Changing a nanobody against a YlbF family regulator

The target is a YlbF family regulator from Anaerostipes sp. 992a, possibly a single domain of it: MTHRLIDSIKQSDYYRDYQECLKALKKKKDVYERFNQFRRQYYALTKDGQENFSEIEKLQQEYHALLVDTDVVEFMDAEDKVCAVMKDMYDTIAEGLEFDMDFMEG

The starting nanobody, numbered sequentially along its chain, is: QVQLVESGGGLVQPGGRLRLSCAASGFTFSLTAMQWYRQSPGTERELVAAIRIDDGSTDYGDSVKGRFTISRDNAKTTVYLEMNSLKPEDTATYYCSAFTRTLAYWGRGTQVTVSS

The predicted pose of the binder on its target:
């Protein structure tokens, strides 16, 4: 069952677009490495809370030229779409299994 | 485009109420954390309230706990700030921000002035 779901995702247009964008980004090795540096710093600033706005603002200003690079922008858009679809599938599965969520009330 | 549009600010007397709205578009709303922060001239930005859109969990700055409530409407891709028992020290420009998986975005702000 899991293998059939994975195969279905791999045949989708959104997954193909993601892989094509990733391939294009990886051809620009220096851009790809700087993008990964940015993502690690962004994750570090956001993982523990939502109070690091000034640091995030400075980070995004520092990386501005990278963040407007066409291959970076297209990759970020493609990845967002894959993540959105994955979220929808997870929520659909969780709803279909009817997990008890009463502990969240209150 | 990504857009974050704040509204609902204004002039109000101490003890009054306001409701701020932040309409969001251009990103996957369900995968974000959203915040209200505020800034007065000559001060640093202060986190007021935060909400994770996925599970609705919230957090508040100490100065507003018990008086302000952040909430979300997923169908309208909108975040609200209900402000009660307003004080002169709540006077500030209030900004909406969104932390997506890869980037942060912020709006232009809406002014709240609490004065007699």

All structures and binding outcomes here are computed predictions, not measurements.

The first candidate changes the binder's Ser97 to Asp and Phe99 to Thr, both in CDR3. Ser97 grazes target Phe53, while Phe99 rests against target Thr46, Gln50, Phe53 and Ile56. Predicted affinity declines sharply, and no reliable pose emerges. Shrinking a ring and adding charge beside a greasy patch could both hurt.

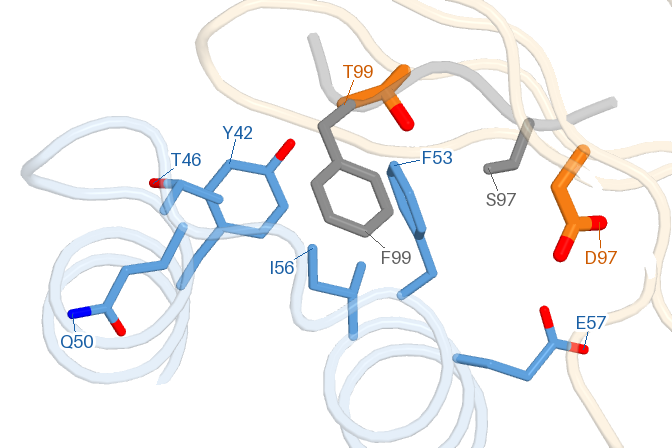
Binder Phe99 to Thr and Ser97 to Asp near target Phe53 and Ile56, with old side chains gray, new ones orange and target residues blue. Throughout, dashed lines are the polar contacts of just the one model drawn; the text goes by what most predictions agree on, which may be fewer bonds.

Next, binder Ser30 goes to Arg, Leu31 to Asn and Phe99 to Gly. In CDR1, Ser30 brushes target Lys87, and Leu31 lies against target Cys83, Ala84 and Lys87. The changes are predicted to make the nanobody bind far worse. Its placement is uncertain, plausibly because two hydrophobic contacts go at once.

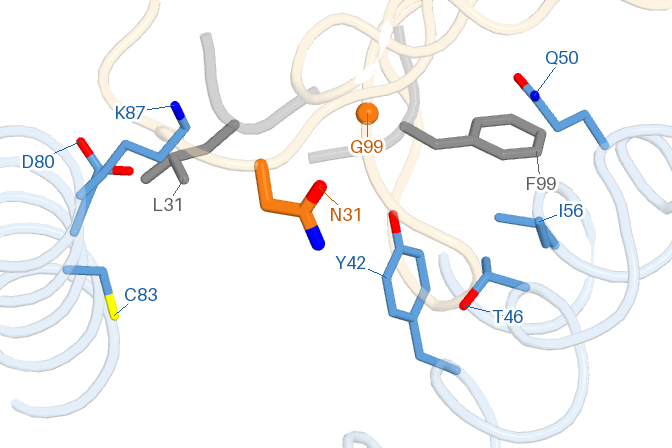
Binder Phe99 to Gly and Leu31 to Asn, overlaid on the earlier pose, near target Ile56 and Cys83.

Another candidate takes binder Ile51, a CDR2 residue skimming target Gln50, to Gly, and Phe99 to Met. The working design, still the starting sequence, is expected to remain much the better binder. Gly51 makes no lasting contact, and Met99 keeps target Phe53 and Ile56 but loses Thr46 and Gln50. A flexible chain may cover this surface less well than a ring.

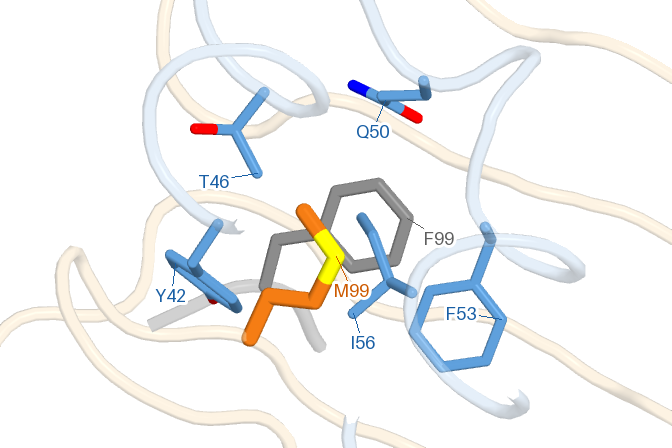
Binder Phe99 to Met beside target Phe53 and Ile56.

Now binder Ala33 goes to Gly, Ile51 to Leu and Arg101 to Lys. Ala33 touches target Gln50; Arg101 forms a salt bridge with target Glu79, contacts Cys83 and sits near the like-charged Arg39. Modelled affinity drops steeply. Gly33 and Leu51 hold no contacts, and Lys101 only grazes target Tyr42, so keeping the charge does not keep the bridge.

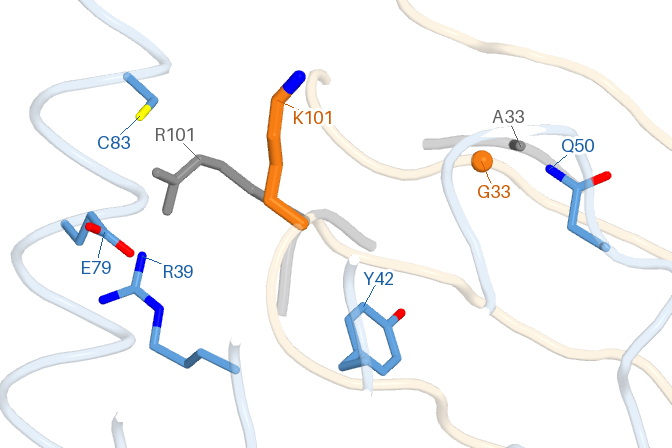
Binder Arg101 to Lys and Ala33 to Gly near target Glu79 and Gln50.

Binder Arg52, which lightly touches target Gln50, becomes His, alongside Phe99 to Val and Arg101 to Tyr. This combination is predicted to bind far worse. No dependable pose results, perhaps because the ring at 99 and the salt bridge from 101 disappear together.

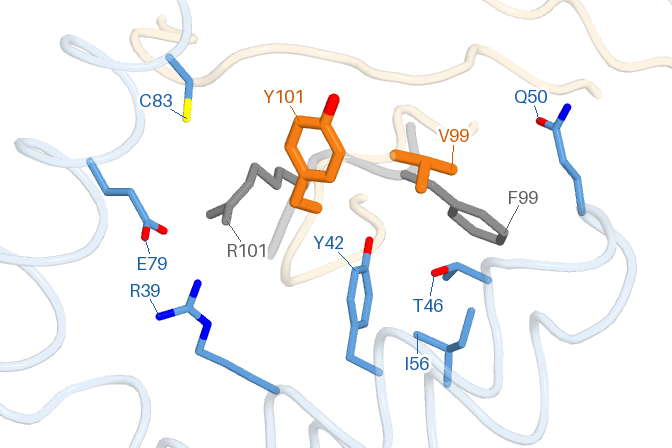
Binder Arg101 to Tyr and Phe99 to Val, overlaid on the earlier pose, near target Glu79 and Ile56.

The next changes are binder Asp55 to Ser and Ala104 to Ser. Asp55 has no regular target partner, while Ala104 hydrogen-bonds through its backbone to target Gln60. The working design is predicted to stay far ahead, and the candidate cannot be placed reliably. The contacts do not explain this, since serine has the same backbone groups.

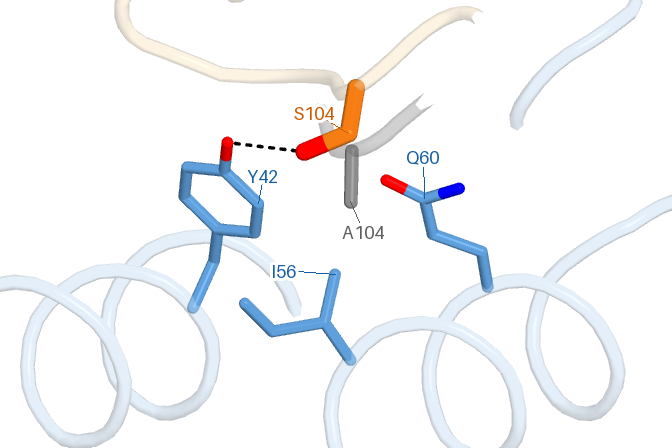
Binder Ala104 to Ser near target Gln60.

This candidate changes binder Asp54 to Arg, Thr102 to Gly and Leu103 to Val. Asp54 brushes target Lys87, and Thr102 skims target Phe38, Tyr42, Met76 and Glu79. Leu103 nestles among target Phe38, Gln60, Leu67 and Met76, its backbone bonded to Tyr42. Computed affinity falls greatly. In a different pose, Arg54 bridges to target Asp88 and Asp91, Gly102 makes only glancing contacts, and Val103 touches just target Phe38 and Tyr42. The new salt bridges apparently cannot repay a poorly filled pocket.

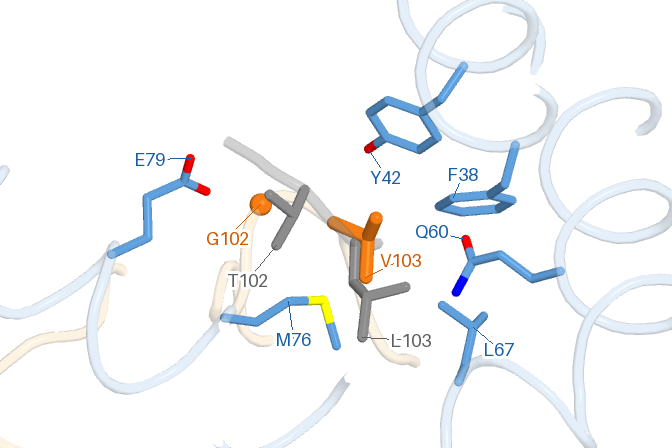
Binder Leu103 to Val and Thr102 to Gly near target Phe38, Leu67 and Met76.

Next come binder Ser97 to Val and Phe99 to Tyr, both facing target Phe53, with Arg101 to His, replacing the partner of target Glu79. These are predicted to make the nanobody bind better, and all three enter the working design. The pose shifts: Val97 presses against target Phe53, Tyr99 meets Glu51 and Ile56, and His101 hydrogen-bonds to Glu79 while still touching Cys83. Binder Gln35 and Tyr37 gain bonds to the target backbone. Added hydrophobic contact and less repulsion from target Arg39 may help, but no single change can be credited.

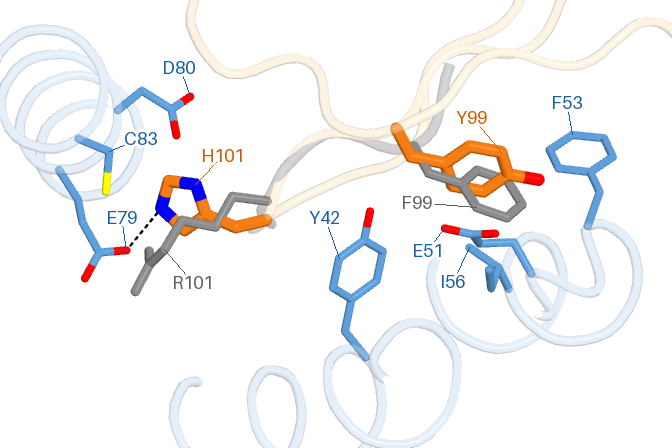
Binder Phe99 to Tyr and Arg101 to His near target Glu51, Ile56 and Glu79.

From this base, binder Ser30, now grazing target Asp80, goes to Arg, and Ala104, still bonded to target Gln60, goes to Phe. The working design is expected to bind far better than this candidate, which finds no trustworthy pose. Either bulky side chain might crowd the interface.

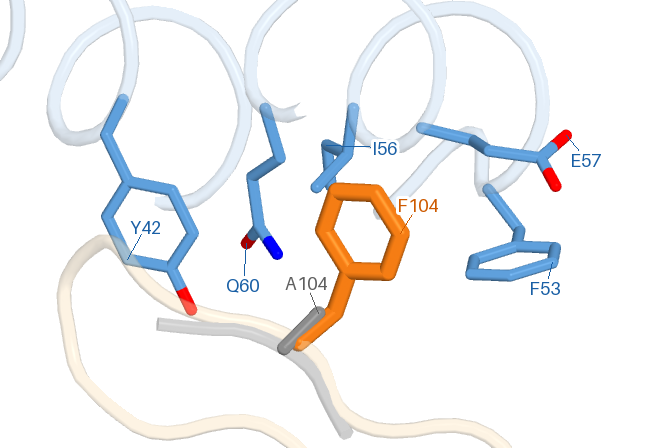
Binder Ala104 to Phe, overlaid on the earlier pose, near target Ile56 and Gln60.

Binder Gln35 then goes to Arg, Val97 to Leu and His101 to Leu. The old residues engage the target's Glu51 backbone, Phe53 and Glu79, respectively. Predicted affinity declines heavily, leaving the pose unresolved. Leucine's side chain cannot hydrogen-bond to target Glu79, and the larger residues at 35 and 97 may fit badly.

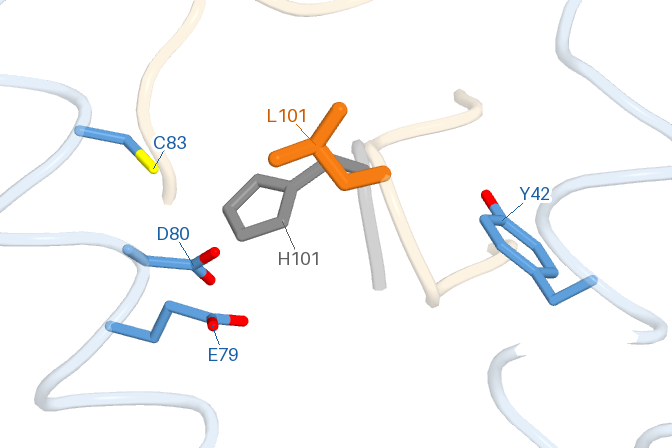
Binder His101 to Leu, overlaid on the earlier pose, near target Glu79 and Cys83.

Another candidate changes binder Phe29 to Ser, Val97 to Ser and Tyr99 to His. Phe29 leans on target Ala84, Val97 on Phe53, and Tyr99 on Glu51 and Ile56. The changes are predicted to weaken binding greatly. No clear pose forms, possibly because all three remove hydrophobic surface.

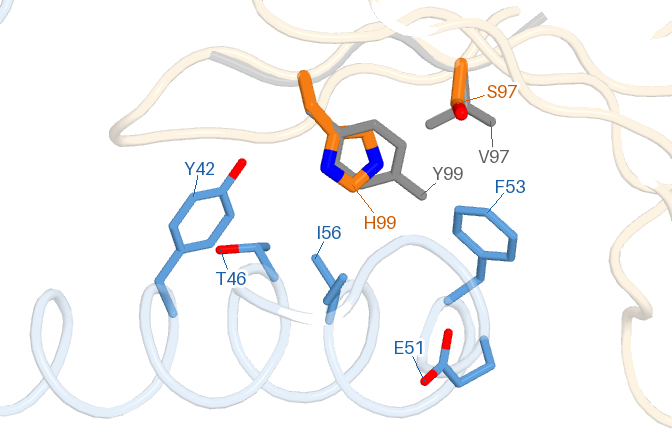
Binder Tyr99 to His and Val97 to Ser near target Phe53 and Ile56.

Binder Ala33, just touching target Glu51, becomes Leu, and Ala104, the partner of target Gln60, becomes Gly. The working design keeps a wide predicted lead, and the candidate's position is uncertain. Leucine may crowd its site, or glycine may loosen CDR3.

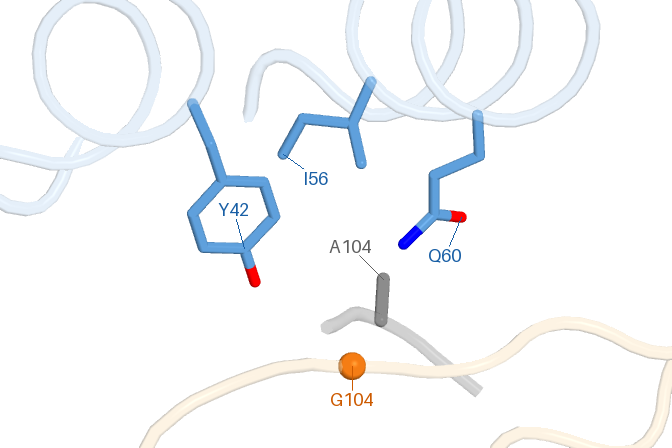
Binder Ala104 to Gly near target Gln60.

Now binder Arg52 goes to Pro, Tyr99 to Asn and Thr102 to Arg. Arg52 touches target Gly49 and forms a salt bridge with Glu51; Tyr99 covers target Ile56, and Thr102 meets Met76. Modelled affinity falls steeply, without a credible pose. Losing both the bridge and the ring is a plausible cause.

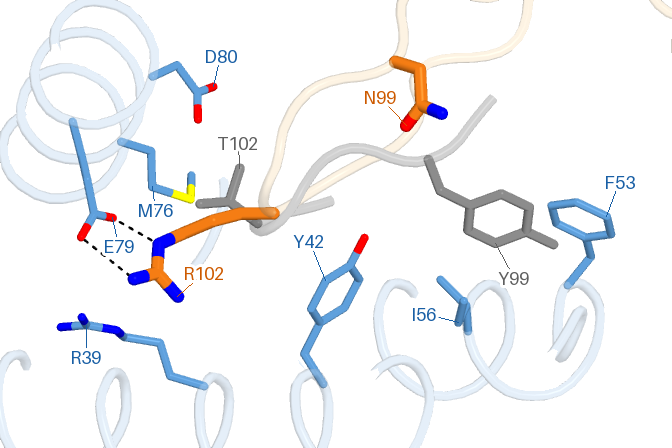
Binder Thr102 to Arg and Tyr99 to Asn near target Met76 and Ile56.

The following candidate changes binder Phe27, which grazes target Asp80 from CDR1, to Gln, and Ile51, now without a steady partner, to Leu. The pair is predicted to improve binding, and both join the working design. Gln27 lies against target Asp77 and hydrogen-bonds to its backbone, while Leu51 stays out of contact. Binder Gln1 reaches target Val73, and binder Ser30 and Tyr37 gain bonds to the backbones of target Asp80 and Glu51. An amide probably suits this acidic surface better than a ring, though Leu51 could help indirectly.

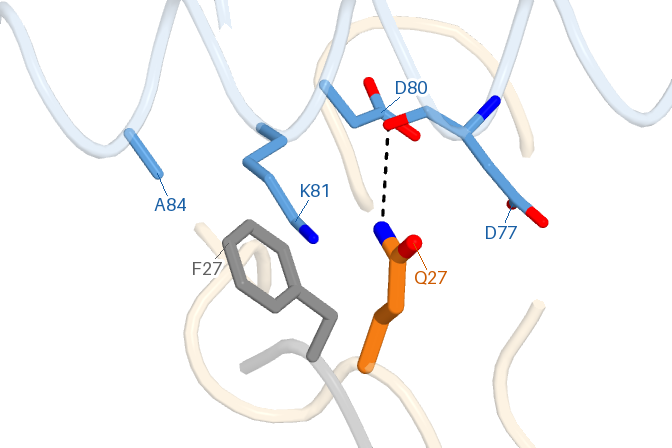
Binder Phe27 to Gln near target Asp77 and Asp80.

Next, binder Gln27 returns to Phe and Ser30 goes to Asn, replacing the residues bonded to the backbones of target Asp77 and Asp80. The working design is expected to remain much the stronger binder. Phe27 only brushes target Asp77, Asn30 touches Cys83 and Ala84 instead, and binder Gln1 and Phe29 lose contacts. The two hydrogen bonds likely help seat this edge of the nanobody.

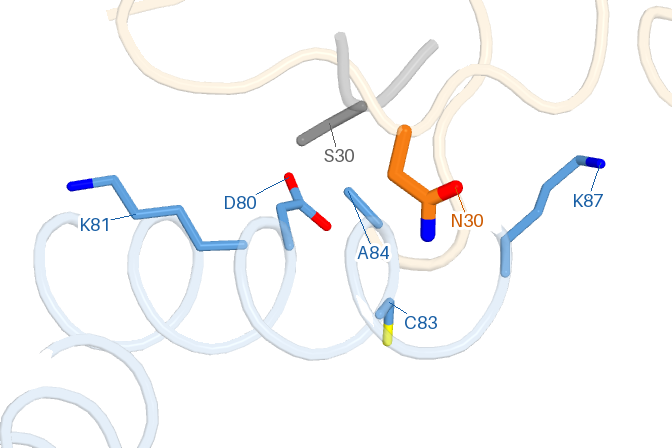
Binder Ser30 to Asn near target Asp80, Cys83 and Ala84.

Binder Tyr99 goes to Asp, Thr102 to Glu and Ala104 to Gly. Tyr99 and Ala104 still meet target Ile56 and Gln60, while Thr102 now touches target Met76 and Glu79 and hydrogen-bonds to Asp80 through side chain and backbone. Predicted affinity drops sharply, and no reliable pose appears. The added acids may be repelled by target Glu51, Glu79 and Asp80.

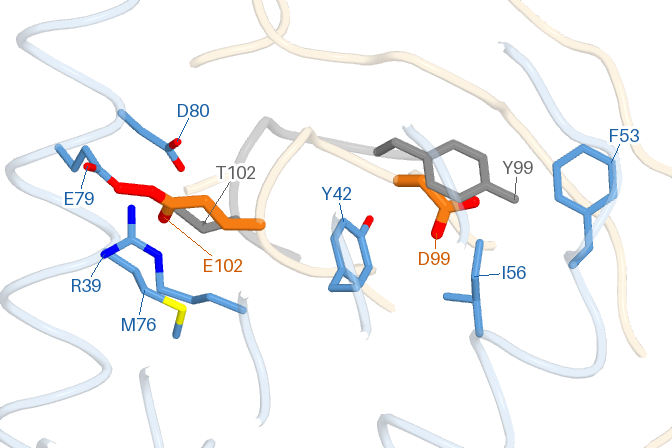
Binder Thr102 to Glu and Tyr99 to Asp near target Glu79, Asp80 and Ile56.

Another candidate changes binder Ser30 to Tyr, Arg52 to Ser and Thr102 to Arg. Ser30 and Thr102 both bond to target Asp80, and Arg52 pairs with target Glu51. This set is predicted to bind far worse. Tyr30 keeps its bond and Arg102 forms salt bridges with target Glu79 and Asp80, but Ser52 loses contact, and binder Gln27 and Tyr37 lose bonds to the target backbone. Matching charges seemingly cannot offset the disrupted network.

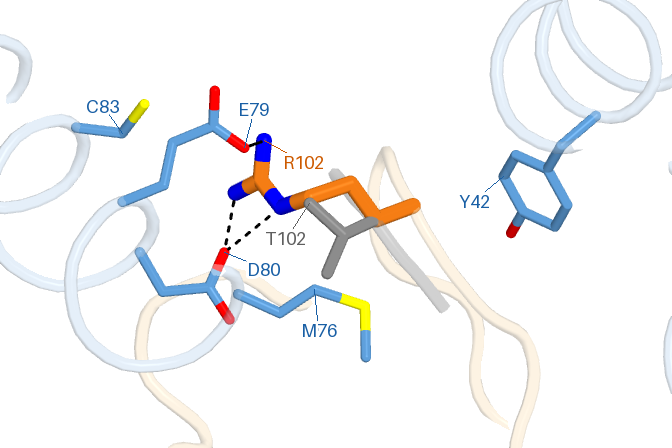
Binder Thr102 to Arg near target Glu79 and Asp80.

Binder Gln27, bonded to the target's Asp77 backbone, becomes Asn, and Thr102, bonded to target Asp80, becomes Ile. The working design is predicted to remain the better binder. Asn27 still hydrogen-bonds to target Asp77, and Ile102 touches Phe35, Arg39, Met76 and Glu79. However, binder positions 30, 100, 101 and 102 all lose bonds to target Asp80, suggesting that threonine's hydroxyl helps organize them.

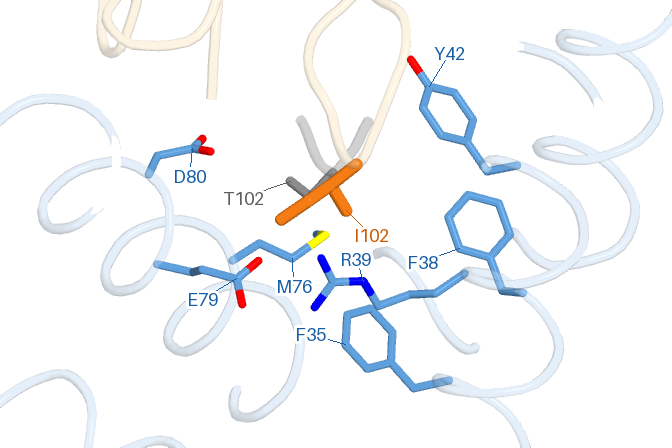
Binder Thr102 to Ile near target Phe35, Met76 and Asp80.

Binder Phe29, resting on target Ala84 and Val85, goes to Asn, together with Thr102 to Ile and Ala104 to Tyr, replacing the partners of target Asp80 and Gln60. Computed affinity declines greatly, and the pose is uncertain. A lost ring, a lost hydroxyl and added bulk could each contribute.

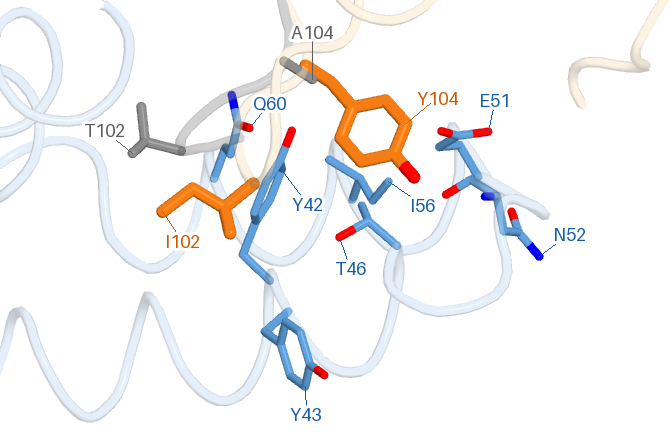
Binder Thr102 to Ile and Ala104 to Tyr, overlaid on the earlier pose, near target Asp80 and Gln60.

The best design overall carries Phe27 to Gln, Ile51 to Leu, Ser97 to Val, Phe99 to Tyr and Arg101 to His. It has a confidently modelled interface and is predicted to bind far better than the start: QVQLVESGGGLVQPGGRLRLSCAASGQTFSLTAMQWYRQSPGTERELVAALRIDDGSTDYGDSVKGRFTISRDNAKTTVYLEMNSLKPEDTATYYCVAYTHTLAYWGRGTQVTVSS

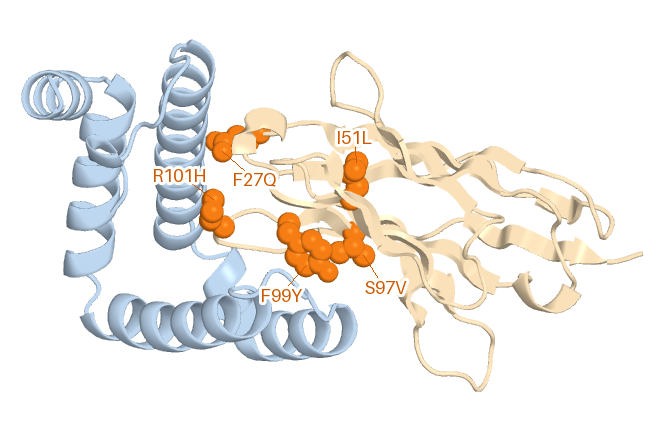
The whole final complex, with target pale blue, binder pale orange and side chains that differ from the start as orange spheres.

The predictions favor a binder that covers the target's hydrophobic patches. Around target Phe53 and Ile56, that means a compact Val97 and a large ring such as Tyr99, supported by framework Tyr37 and Trp106. Binder Leu103 fills the pocket by target Phe38, Leu67 and Met76, and binder Phe29 covers target Ala84 and Val85.

Along the acidic stretch from target Asp77 to Asp80, the predictions favor mostly neutral hydrogen-bonding residues: binder Gln1, Gln27, Ser30, Thr100, His101 and Thr102. Binder Arg45 and Arg52 supply salt bridges to target Glu57 and Glu51, while the CDR3 backbone bonds to target Tyr42 and Gln60.

The predictions argue against shrinking binder positions 99 or 103, adding acids to CDR3, replacing Ala104, or trading the hydrogen bonds around target Asp80 for bulk or charge. Because every candidate combines several changes, these preferences remain inferences from groups of changes.